Nanobody design against a DUF3024 protein

The target was a DUF3024 domain-containing protein from Chitinophagaceae, possibly one domain of a longer chain.

Target sequence: MCCGKSWVSHRYEQENLNECPFLFLQSMAFTSEQIDSITTLMDVYIAARRPPEHMRAQLDLGWRFDGLSLFIFEIRPQWNDHSVILHHDFAKATWVESKKQWNIYWHRASGKWQVYEPLQWAGNLQRFLLEVTKDPHHCFRG

The binder was a nanobody (VHH) of 114 residues.

Starting sequence: QVQLVETGGGLVQPGGSLRLSCTASGFTFSIEFMTWYRQAPGKQRELVAVINVRGNNANYTDSVRGRFTISRDNTKNMVYLQMNSLKPEDTAVYYCNVDLSDSWGQGTQVTVSS

Computed backbone of the complex, before any changes:
């Protein structure tokens, strides 16, 4: 592992190494144009997938950025305190600028993100959304 | 095989209008999304507009919002892009896409020049 632990410090305190020199060479955020394109598509996508209005108080869908990762999640109120809103991420795509691709992950019951082996990456967001929609291996939403 | 044919491009002066059409065929499922993309020389293909299956929910990137209108005709499996108030920066090859597929047509050239 090159980040977080230098290859010479596996048994030592993590100094660091500034996480990993190569992280400083990558874009750490989307440009405004990228945000615009992603938002334009995602808003129509989520609108098409949301439950009927009368069901949304119990289960809804959302999406968000965090860094270079895009998440799709279920929205539910906590059953014993409806003032607490729970977000359950079920699909993640991470943009890799050097390769111009989205790496695709699913959320295991353990809470860990795992590479989505049937389609590990896509060259465009649309292909990722198609896979999430079809969910042919029941990894995203069961 | 999905086949996409874009038409309606051409040379137009700044401030002018064009209407692009896209015919999609060769698929066995209903089209859920129809989109327009464009690619200017030396640039990556970028999203322009998207419309849902019913034709009642459309969205646009900021550079074209208020000037372009996407619409569709489900009986013909066609999507349209009405382009008004055209600017030189709208010069590009325009492509349609359906159901978020990786299939692309040859596109139609739009050139905005005085």
């Amino acid at each position: 592992m090159c980040c977080g632990k230098s290859w010479v410090s596996h048994r030592y305190e993590q100094e660091n190494l500034n996480e990993c020199p190569f992280l400083f060479l990558q874009s750490m955020a989307f440009t405004s144009e990228q945000i615009d394109s992603i938002t334009t598509l995602m808003d129509v996508y989520i609108a098409a997938r949301r439950p009927p209005e009368h069901m949304r108080a119990q289960l809804d869908l959302g999406w968000r950025f965090d860094g270079l990762s895009l998440f799709i999640f279920e929205i539910r109120p906590q059953w014993n305190d409806h003032s607490v809103i729970l977000h359950h991420d079920f699909a993640k795509a991470t943009w890799v600028e050097s390769k111009k691709q989205w790496n695709i992950y699913w959320h295991r019951a353990s809470g860990k993100w795992q590479v989505y082996e049937p389609l590990q990456w896509a060259g465009n967001l649309q292909r990722f959304l198609l896979e999430v929609t079809k969910d042919p291996h029941h990894c995203f939403r069961g | 095989q999905v086949q996409l044919v874009e038409t309606g491009g051409g040379l137009v002066q700044p401030g002018g209008s064009l209407r692009l059409s896209c015919t999609a065929s060769g698929f066995t499922f209903s089209i859920e999304f129809m989109t327009w993309y464009r690619q200017a020389p030396g640039k990556q293909r970028e999203l322009v507009a998207v419309i849902n299956v019913r034709g009642n929910n459309a969205n646009y990137t900021d550079s074209v919002r208020g000037r372009f209108t996407i619409s569709r005709d489900n009986t013909k499996n066609m999507v349209y892009l009405q382009m008004n108030s055209l600017k030189p920066e709208d010069t590009a090859v325009y492509y349609c896409n359906v159901d978020l597929s990786d299939s692309w047509g040859q596109g139609t050239q739009v050139t905005v020049s005085s």

The site lay mainly on two helical stretches of the target, Glu33 to Ala48 and Gln126 to Leu130. Numbering is sequential along each chain and follows no antibody scheme. Every structure here was computed, and every outcome was judged from those models, with nothing measured. Each variant was compared with the parent sequence, meaning the best design up to that point.

Variant 1. The mutation N52A replaced a CDR2 asparagine that only grazed the target's Val44. The result was a large predicted gain, and this became the parent sequence. Ala52 lay lightly against the target's Val44 and Ala48, too small a change in contact to explain the gain. Removing a polar amide from beside a nonpolar surface may have lowered the cost of shedding water.

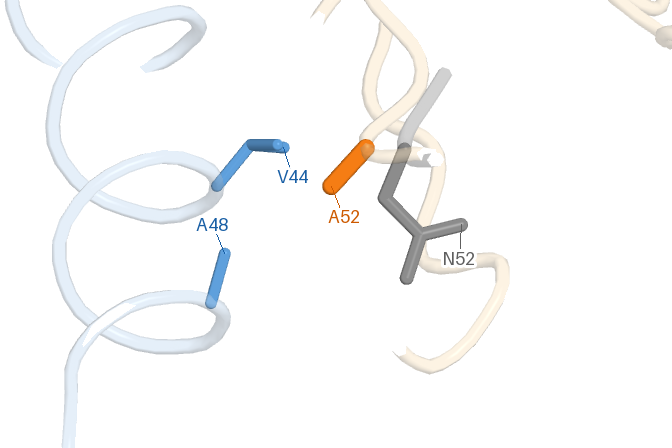
N52A near the target's Val44 and Ala48, with the old side chain in gray, the new one in orange and target residues in blue. Dashes in these pictures mark polar contacts in a single prediction; the text follows the consensus of the predictions, so the two can differ.

Variant 2. D99S and D102N removed negative charges from CDR3, where Asp99 had brushed the target's Leu130 and Asp102 its Arg127. Predicted affinity decreased sharply, and neither mutation was kept. Ser99 packed on the target's Gln126, while Asn102 just reached its Asn124. The binder's Phe33, Thr61 and Leu100 lost packing on the target's Ala48, Thr40 and Leu129, respectively. Despite new contacts elsewhere, the binder may have settled into a poorer position, though neither mutation could be blamed alone.

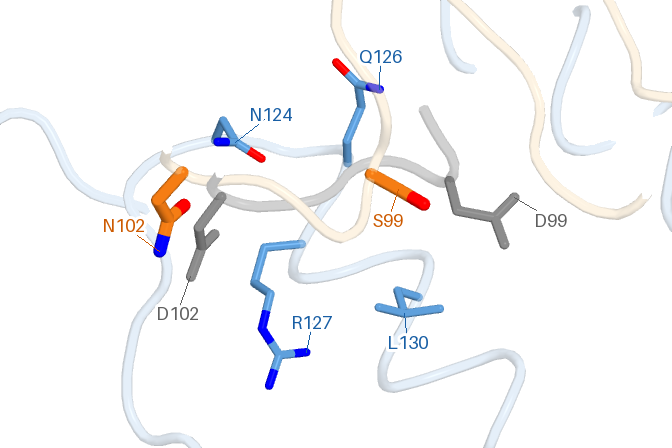
D99S and D102N with the target's Asn124, Gln126, Arg127 and Leu130.

Variant 3. N57I altered a CDR2 residue in faint contact with the target's Val44 and Ala47. It was predicted to be tolerated, without benefit, so the parent sequence stayed. Ile57 did pack on the target's Ala47 and Ala48, showing that added nonpolar contact need not improve a design.

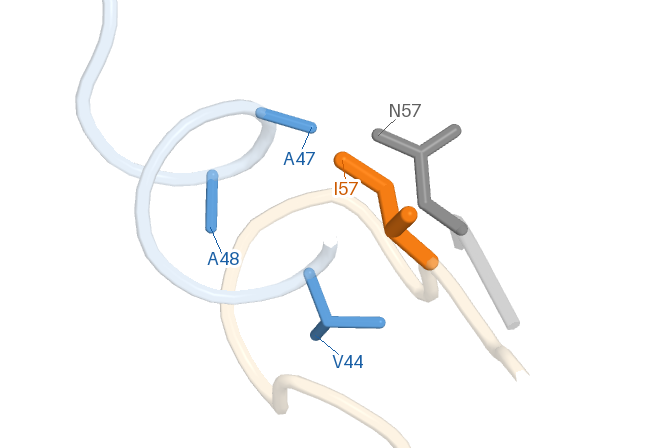
N57I beside the target's Val44, Ala47 and Ala48.

Variant 4. G55I in CDR2 was combined with L100F in CDR3. Gly55 had made no steady contact, whereas Leu100 had packed on the target's Gln126 and Leu129. The predicted effect was positive, and both mutations entered the parent sequence. Ile55 rested on the target's Ala47 and Ala48. Phe100 kept the leucine's partners and also reached the target's Leu41 and Tyr45, spanning the two helical stretches. Greater burial of nonpolar surface was the likely reason, but the credit could not be divided.

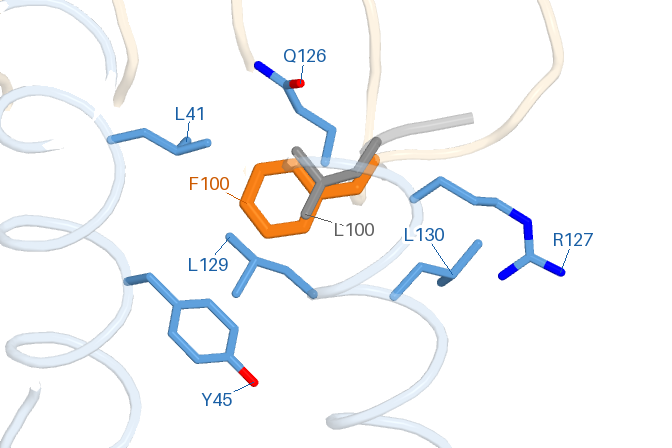
L100F among the target's Leu41, Tyr45, Gln126 and Leu129.

Variant 5. N59E changed a CDR2 asparagine that packed on the target's Thr40 and hydrogen-bonded to its backbone. This brought a predicted loss and was discarded. Glu59 packed on the target's Thr40 and Val44, but the hydrogen bond was gone. An amide can donate a hydrogen bond to a backbone carbonyl and a charged carboxylate cannot, which probably mattered here.

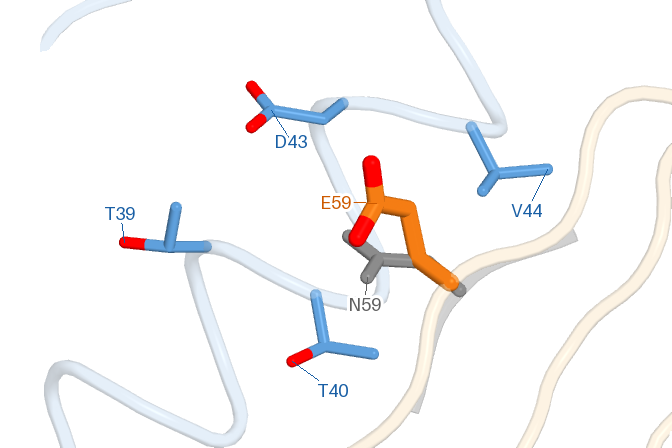
N59E with the target's Thr39, Thr40, Asp43 and Val44.

Variant 6. F33Y, N57K, D99N and S101I were made together. In CDR1, Phe33 had packed on the target's Val44, Tyr45 and Ala48. Asn57 had grazed the target's Val44 and Ala47, Asp99 had grazed its Leu130, and Ser101 had lacked a steady partner. Predicted affinity was essentially unchanged, and the set was not adopted. Tyr33 preserved the ring's packing and added a hydrogen bond to the backbone of the target's Tyr45. Lys57 packed on the target's Ala47, while Asn99 and Ile101 brushed its Leu130. Either these additions were worth little or opposing effects cancelled.

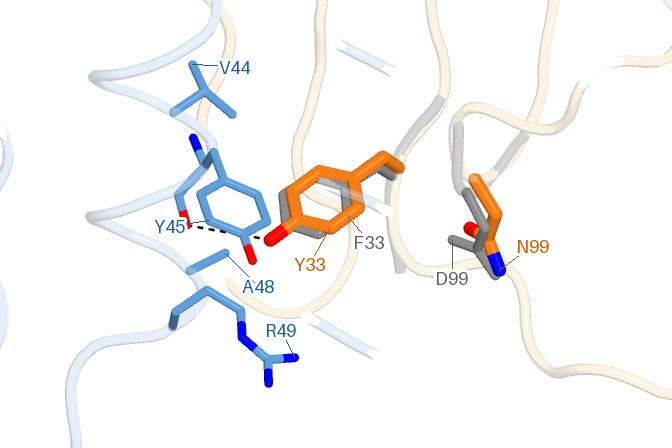
F33Y and D99N, shown with the target's Val44, Tyr45, Ala48 and Arg49.

Variant 7. F33M replaced the ring lying on the target's Val44, Tyr45 and Ala48, and S101V changed a serine with no steady contact. The pair was predicted to be tolerated, leaving the parent sequence in place. Met33 still packed on the target's Val44 and Tyr45, and Val101 found no partner. The target's Ala48 lost its contacts with binder residues 33, 54 and 55 but gained packing from Ala52. A flexible hydrophobic chain could apparently stand in for the ring.

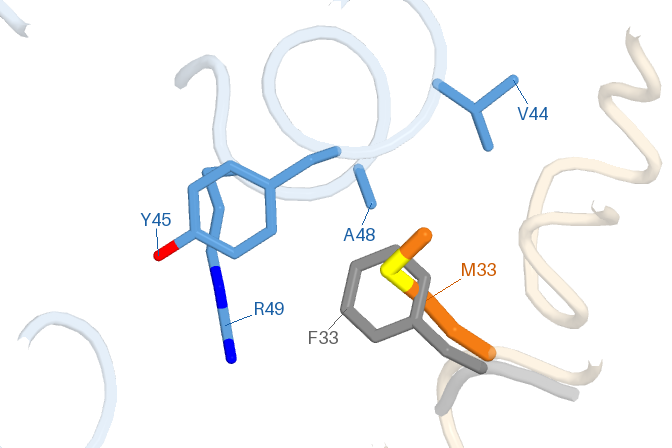
F33M with the target's Val44, Tyr45, Ala48 and Arg49.

Variant 8. F100Q and D102P both fell in CDR3. Phe100 had packed on the target's Leu41, Tyr45, Gln126 and Leu129, and in this parent sequence Asp102 formed a salt bridge with its Arg127. The predicted effect was neutral, and neither was retained. Gln100 packed on the target's Asn124 and Gln126, hydrogen-bonding to the latter, while Pro102 made no steady contact. The binder's Phe33 gave up the target's Ala48 and picked up its Leu41, Gln126 and Leu129. By covering much of the vacated surface, that ring may have compensated.

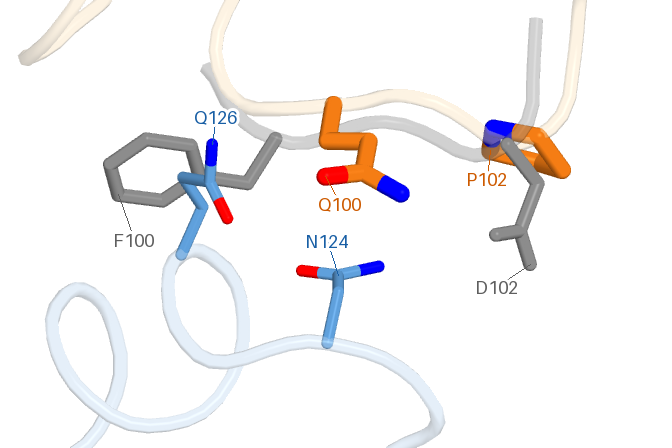
F100Q and D102P near the target's Asn124 and Gln126, with the old binder laid onto the new pose.

Variant 9. F33H, made alone, exchanged the ring packed on the target's Val44, Tyr45 and Ala48. It was predicted to be severely damaging and was dropped. His33 made only glancing contact with those residues. Since variants carrying tyrosine or methionine here had held up, the patch seemed to need a substantial nonpolar surface, which the smaller, more polar imidazole did not supply.

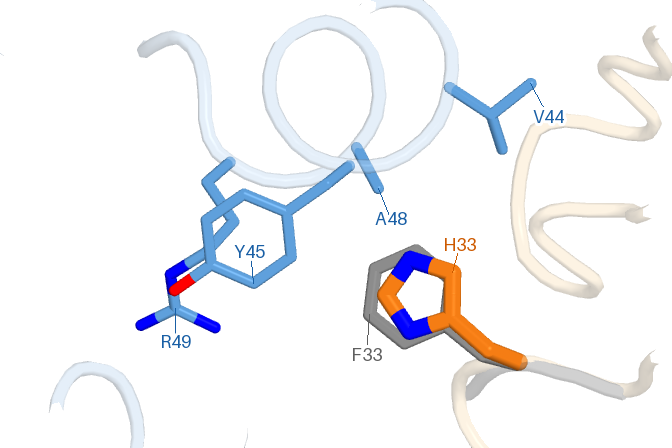
F33H facing the target's Val44, Tyr45, Ala48 and Arg49.

Variant 10. A52S, I55S, N56G and N57S all lay in CDR2. Ile55 had packed on the target's Ala47 and Ala48. Ala52 had skimmed the target's Val44 and Ala48, Asn57 had skimmed its Val44 and Ala47, and Asn56 had held no steady contact. A large predicted loss followed, so the parent sequence stood. Ser52 and Ser57 kept the light contacts, but neither Ser55 nor Gly56 engaged the target. The binder's Arg54 lost its hydrogen bond to the backbone of the target's Ala48 and came near the like-charged Arg49 of the target. Packing by the binder's Leu47 and Phe100 also suffered. A more polar, more flexible loop probably suited this surface poorly, although no single mutation was isolated.

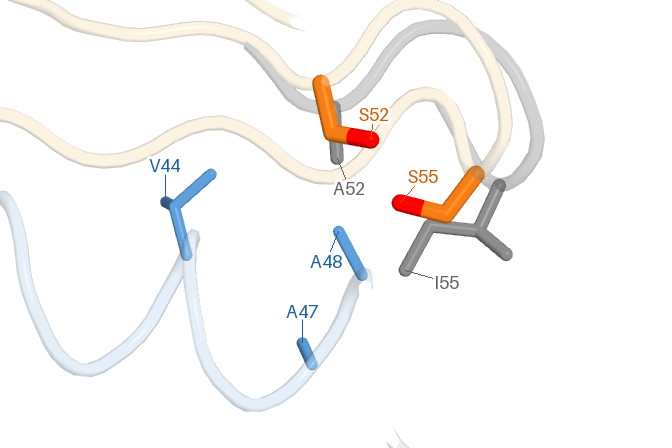
I55S and A52S with the target's Val44, Ala47 and Ala48.

Variant 11. F29E and M34G in CDR1 accompanied N57I and S101I. Of the old residues, only Asn57 had touched the target, lightly, at Val44 and Ala47. The combination was predicted to be advantageous and became the parent sequence. Glu29 and Gly34 made no steady contact, Ile57 kept the same faint ones, and Ile101 brushed the target's Gln126 and Leu130. The binder's Asp102 now packed on the target's Arg127, and its Trp104 on the target's Gln126. These contacts did not clearly account for the gain. N57I alone had been neutral earlier, and an indirect adjustment of the loops was one possibility.

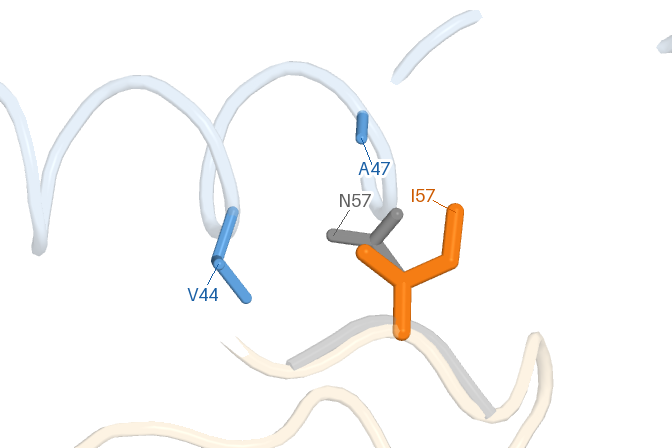
N57I next to the target's Val44 and Ala47.

Variant 12. D99N neutralized an aspartate in marginal contact with the target's Leu130. Predicted affinity stayed about level, and the mutation was not carried forward. Asn99 made the same light contact, and a salt bridge appeared between the binder's Glu29 and the target's Lys134 without evident benefit. The charge at position 99 seemed dispensable in this background.

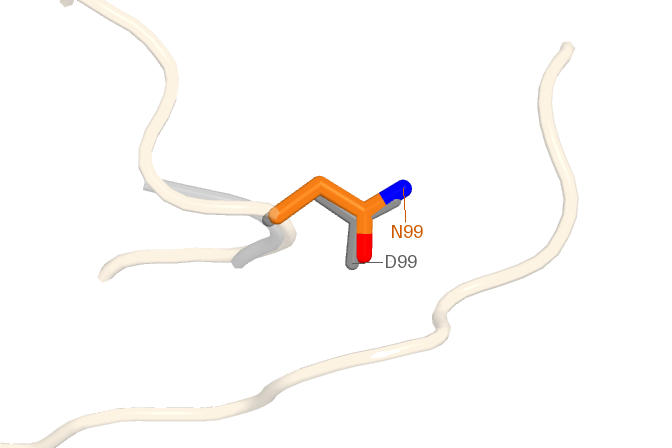
D99N, with no target residue close enough to be drawn.

Variant 13. V50A, I51V and I55R in CDR2 were joined by D102Y. Val50 had packed on the target's Thr40, Leu41 and Val44, and Ile51 had grazed that valine. Ile55 had rested on the target's Ala47 and Ala48, and Asp102 on its Arg127. The predicted effect was negative, and all were set aside. Val51 and Tyr102 kept their predecessors' contacts, but Ala50 reached only the target's Val44. Arg55 hydrogen-bonded to the backbone of the target's Ala47 and Arg50, yet sat close to its positively charged Arg56. The binder's Arg54 and Asn59 also lost their hydrogen bonds to the target backbone. Reduced packing, repulsion and the missing bonds could each have contributed.

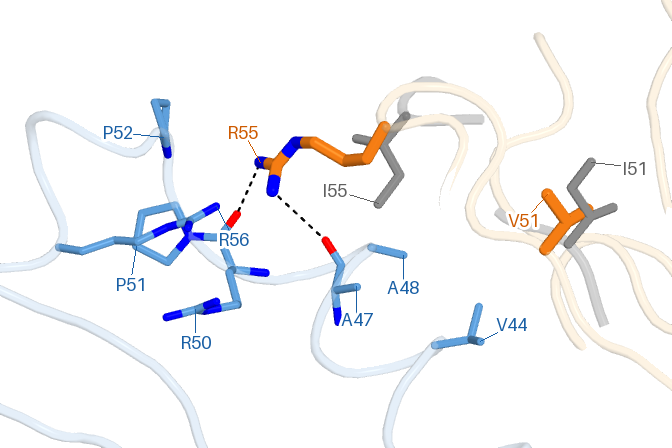
I55R and I51V with the target's Val44, Ala47, Ala48, Arg50 and Arg56.

Variant 14. V50T swapped a methyl for a hydroxyl in the side chain packed on the target's Thr40, Leu41 and Val44. Predicted affinity decreased, and the valine was retained. Thr50 touched the same residues, so the contacts alone offered no explanation. With shape nearly unchanged, the likely cost was burying a polar group against a largely hydrophobic surface.

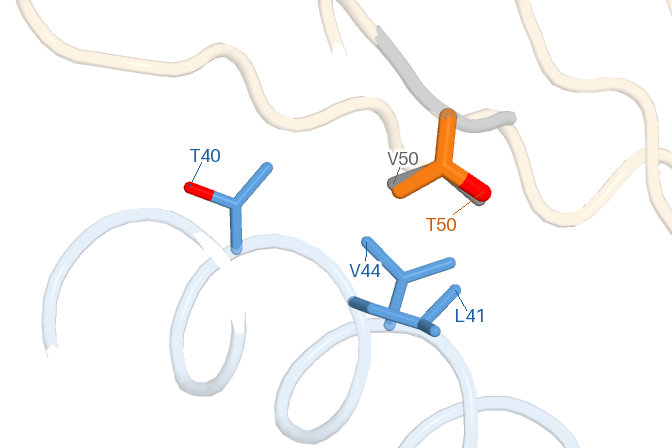
V50T against the target's Thr40, Leu41 and Val44.

Variant 15. N59Y replaced the asparagine hydrogen-bonded to the backbone of the target's Thr40, and F100Y added a hydroxyl to the ring packed on its Leu41, Tyr45, Gln126 and Leu129. The pair produced a large predicted loss and was rejected. The model could not place this binder reliably, so no new contacts could be read. Crowding at position 59 or an ill-placed hydroxyl at position 100 was possible, but both remained conjecture.

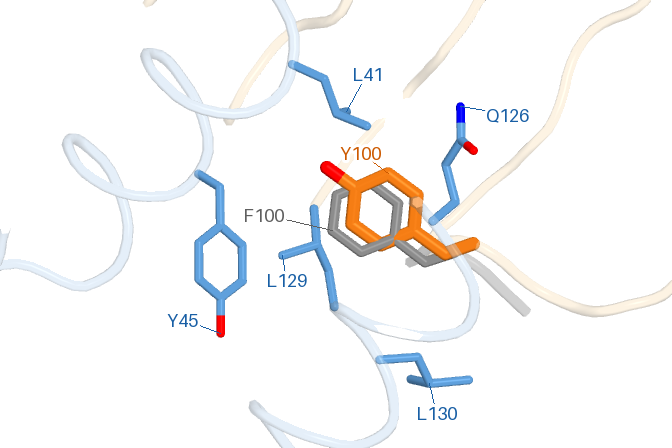
F100Y with the target's Leu41, Tyr45, Gln126, Leu129 and Leu130.

The best design overall was variant 11, carrying F29E, M34G, N52A, G55I, N57I, L100F and S101I. It showed a large predicted gain over the start, and its interface was modelled with confidence.

Final sequence: QVQLVETGGGLVQPGGSLRLSCTASGFTESIEFGTWYRQAPGKQRELVAVIAVRINIANYTDSVRGRFTISRDNTKNMVYLQMNSLKPEDTAVYYCNVDFIDSWGQGTQVTVSS

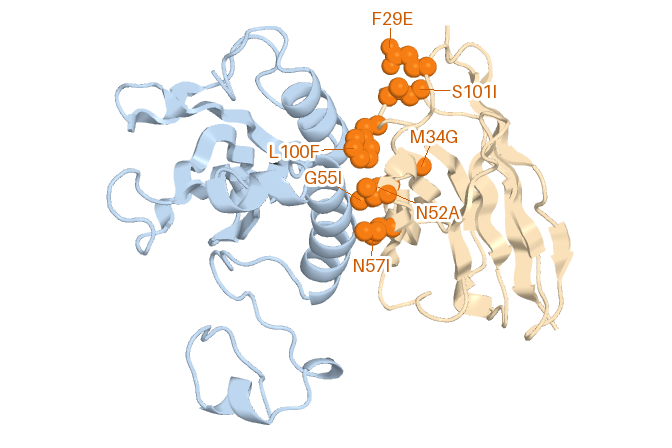
The whole final complex, with the target in pale blue, the binder in pale orange and side chains that differ from the start as orange spheres.

The predictions favored a binder that covered the target's Leu41, Val44, Tyr45 and Ala48 with nonpolar side chains. Binder position 33 called for a sizeable hydrophobic residue, with phenylalanine retained and tyrosine or methionine tolerated in combinations. Valine was preferred at position 50 and alanine at 52. Ile55 and Phe100 were favored as a pair, the former on the target's Ala47 and Ala48 and the latter reaching across to its Gln126 and Leu129, although Gln100 was tolerated alongside Pro102.

Around this core, the predictions favored keeping the amide of the binder's Asn59 on the backbone of the target's Thr40. The best model also held hydrogen bonds from the binder's Tyr37, Arg54, Tyr60 and Asp62, none of which was mutated, while positions 57 and 101 accepted varied side chains. The clearest things to avoid were histidine at 33, threonine or a return to asparagine at 50 and 52 respectively, and glutamate at 59. A serine-rich CDR2, the D99S and D102N pair, and tyrosines at both 59 and 100 were strongly disfavored as combinations.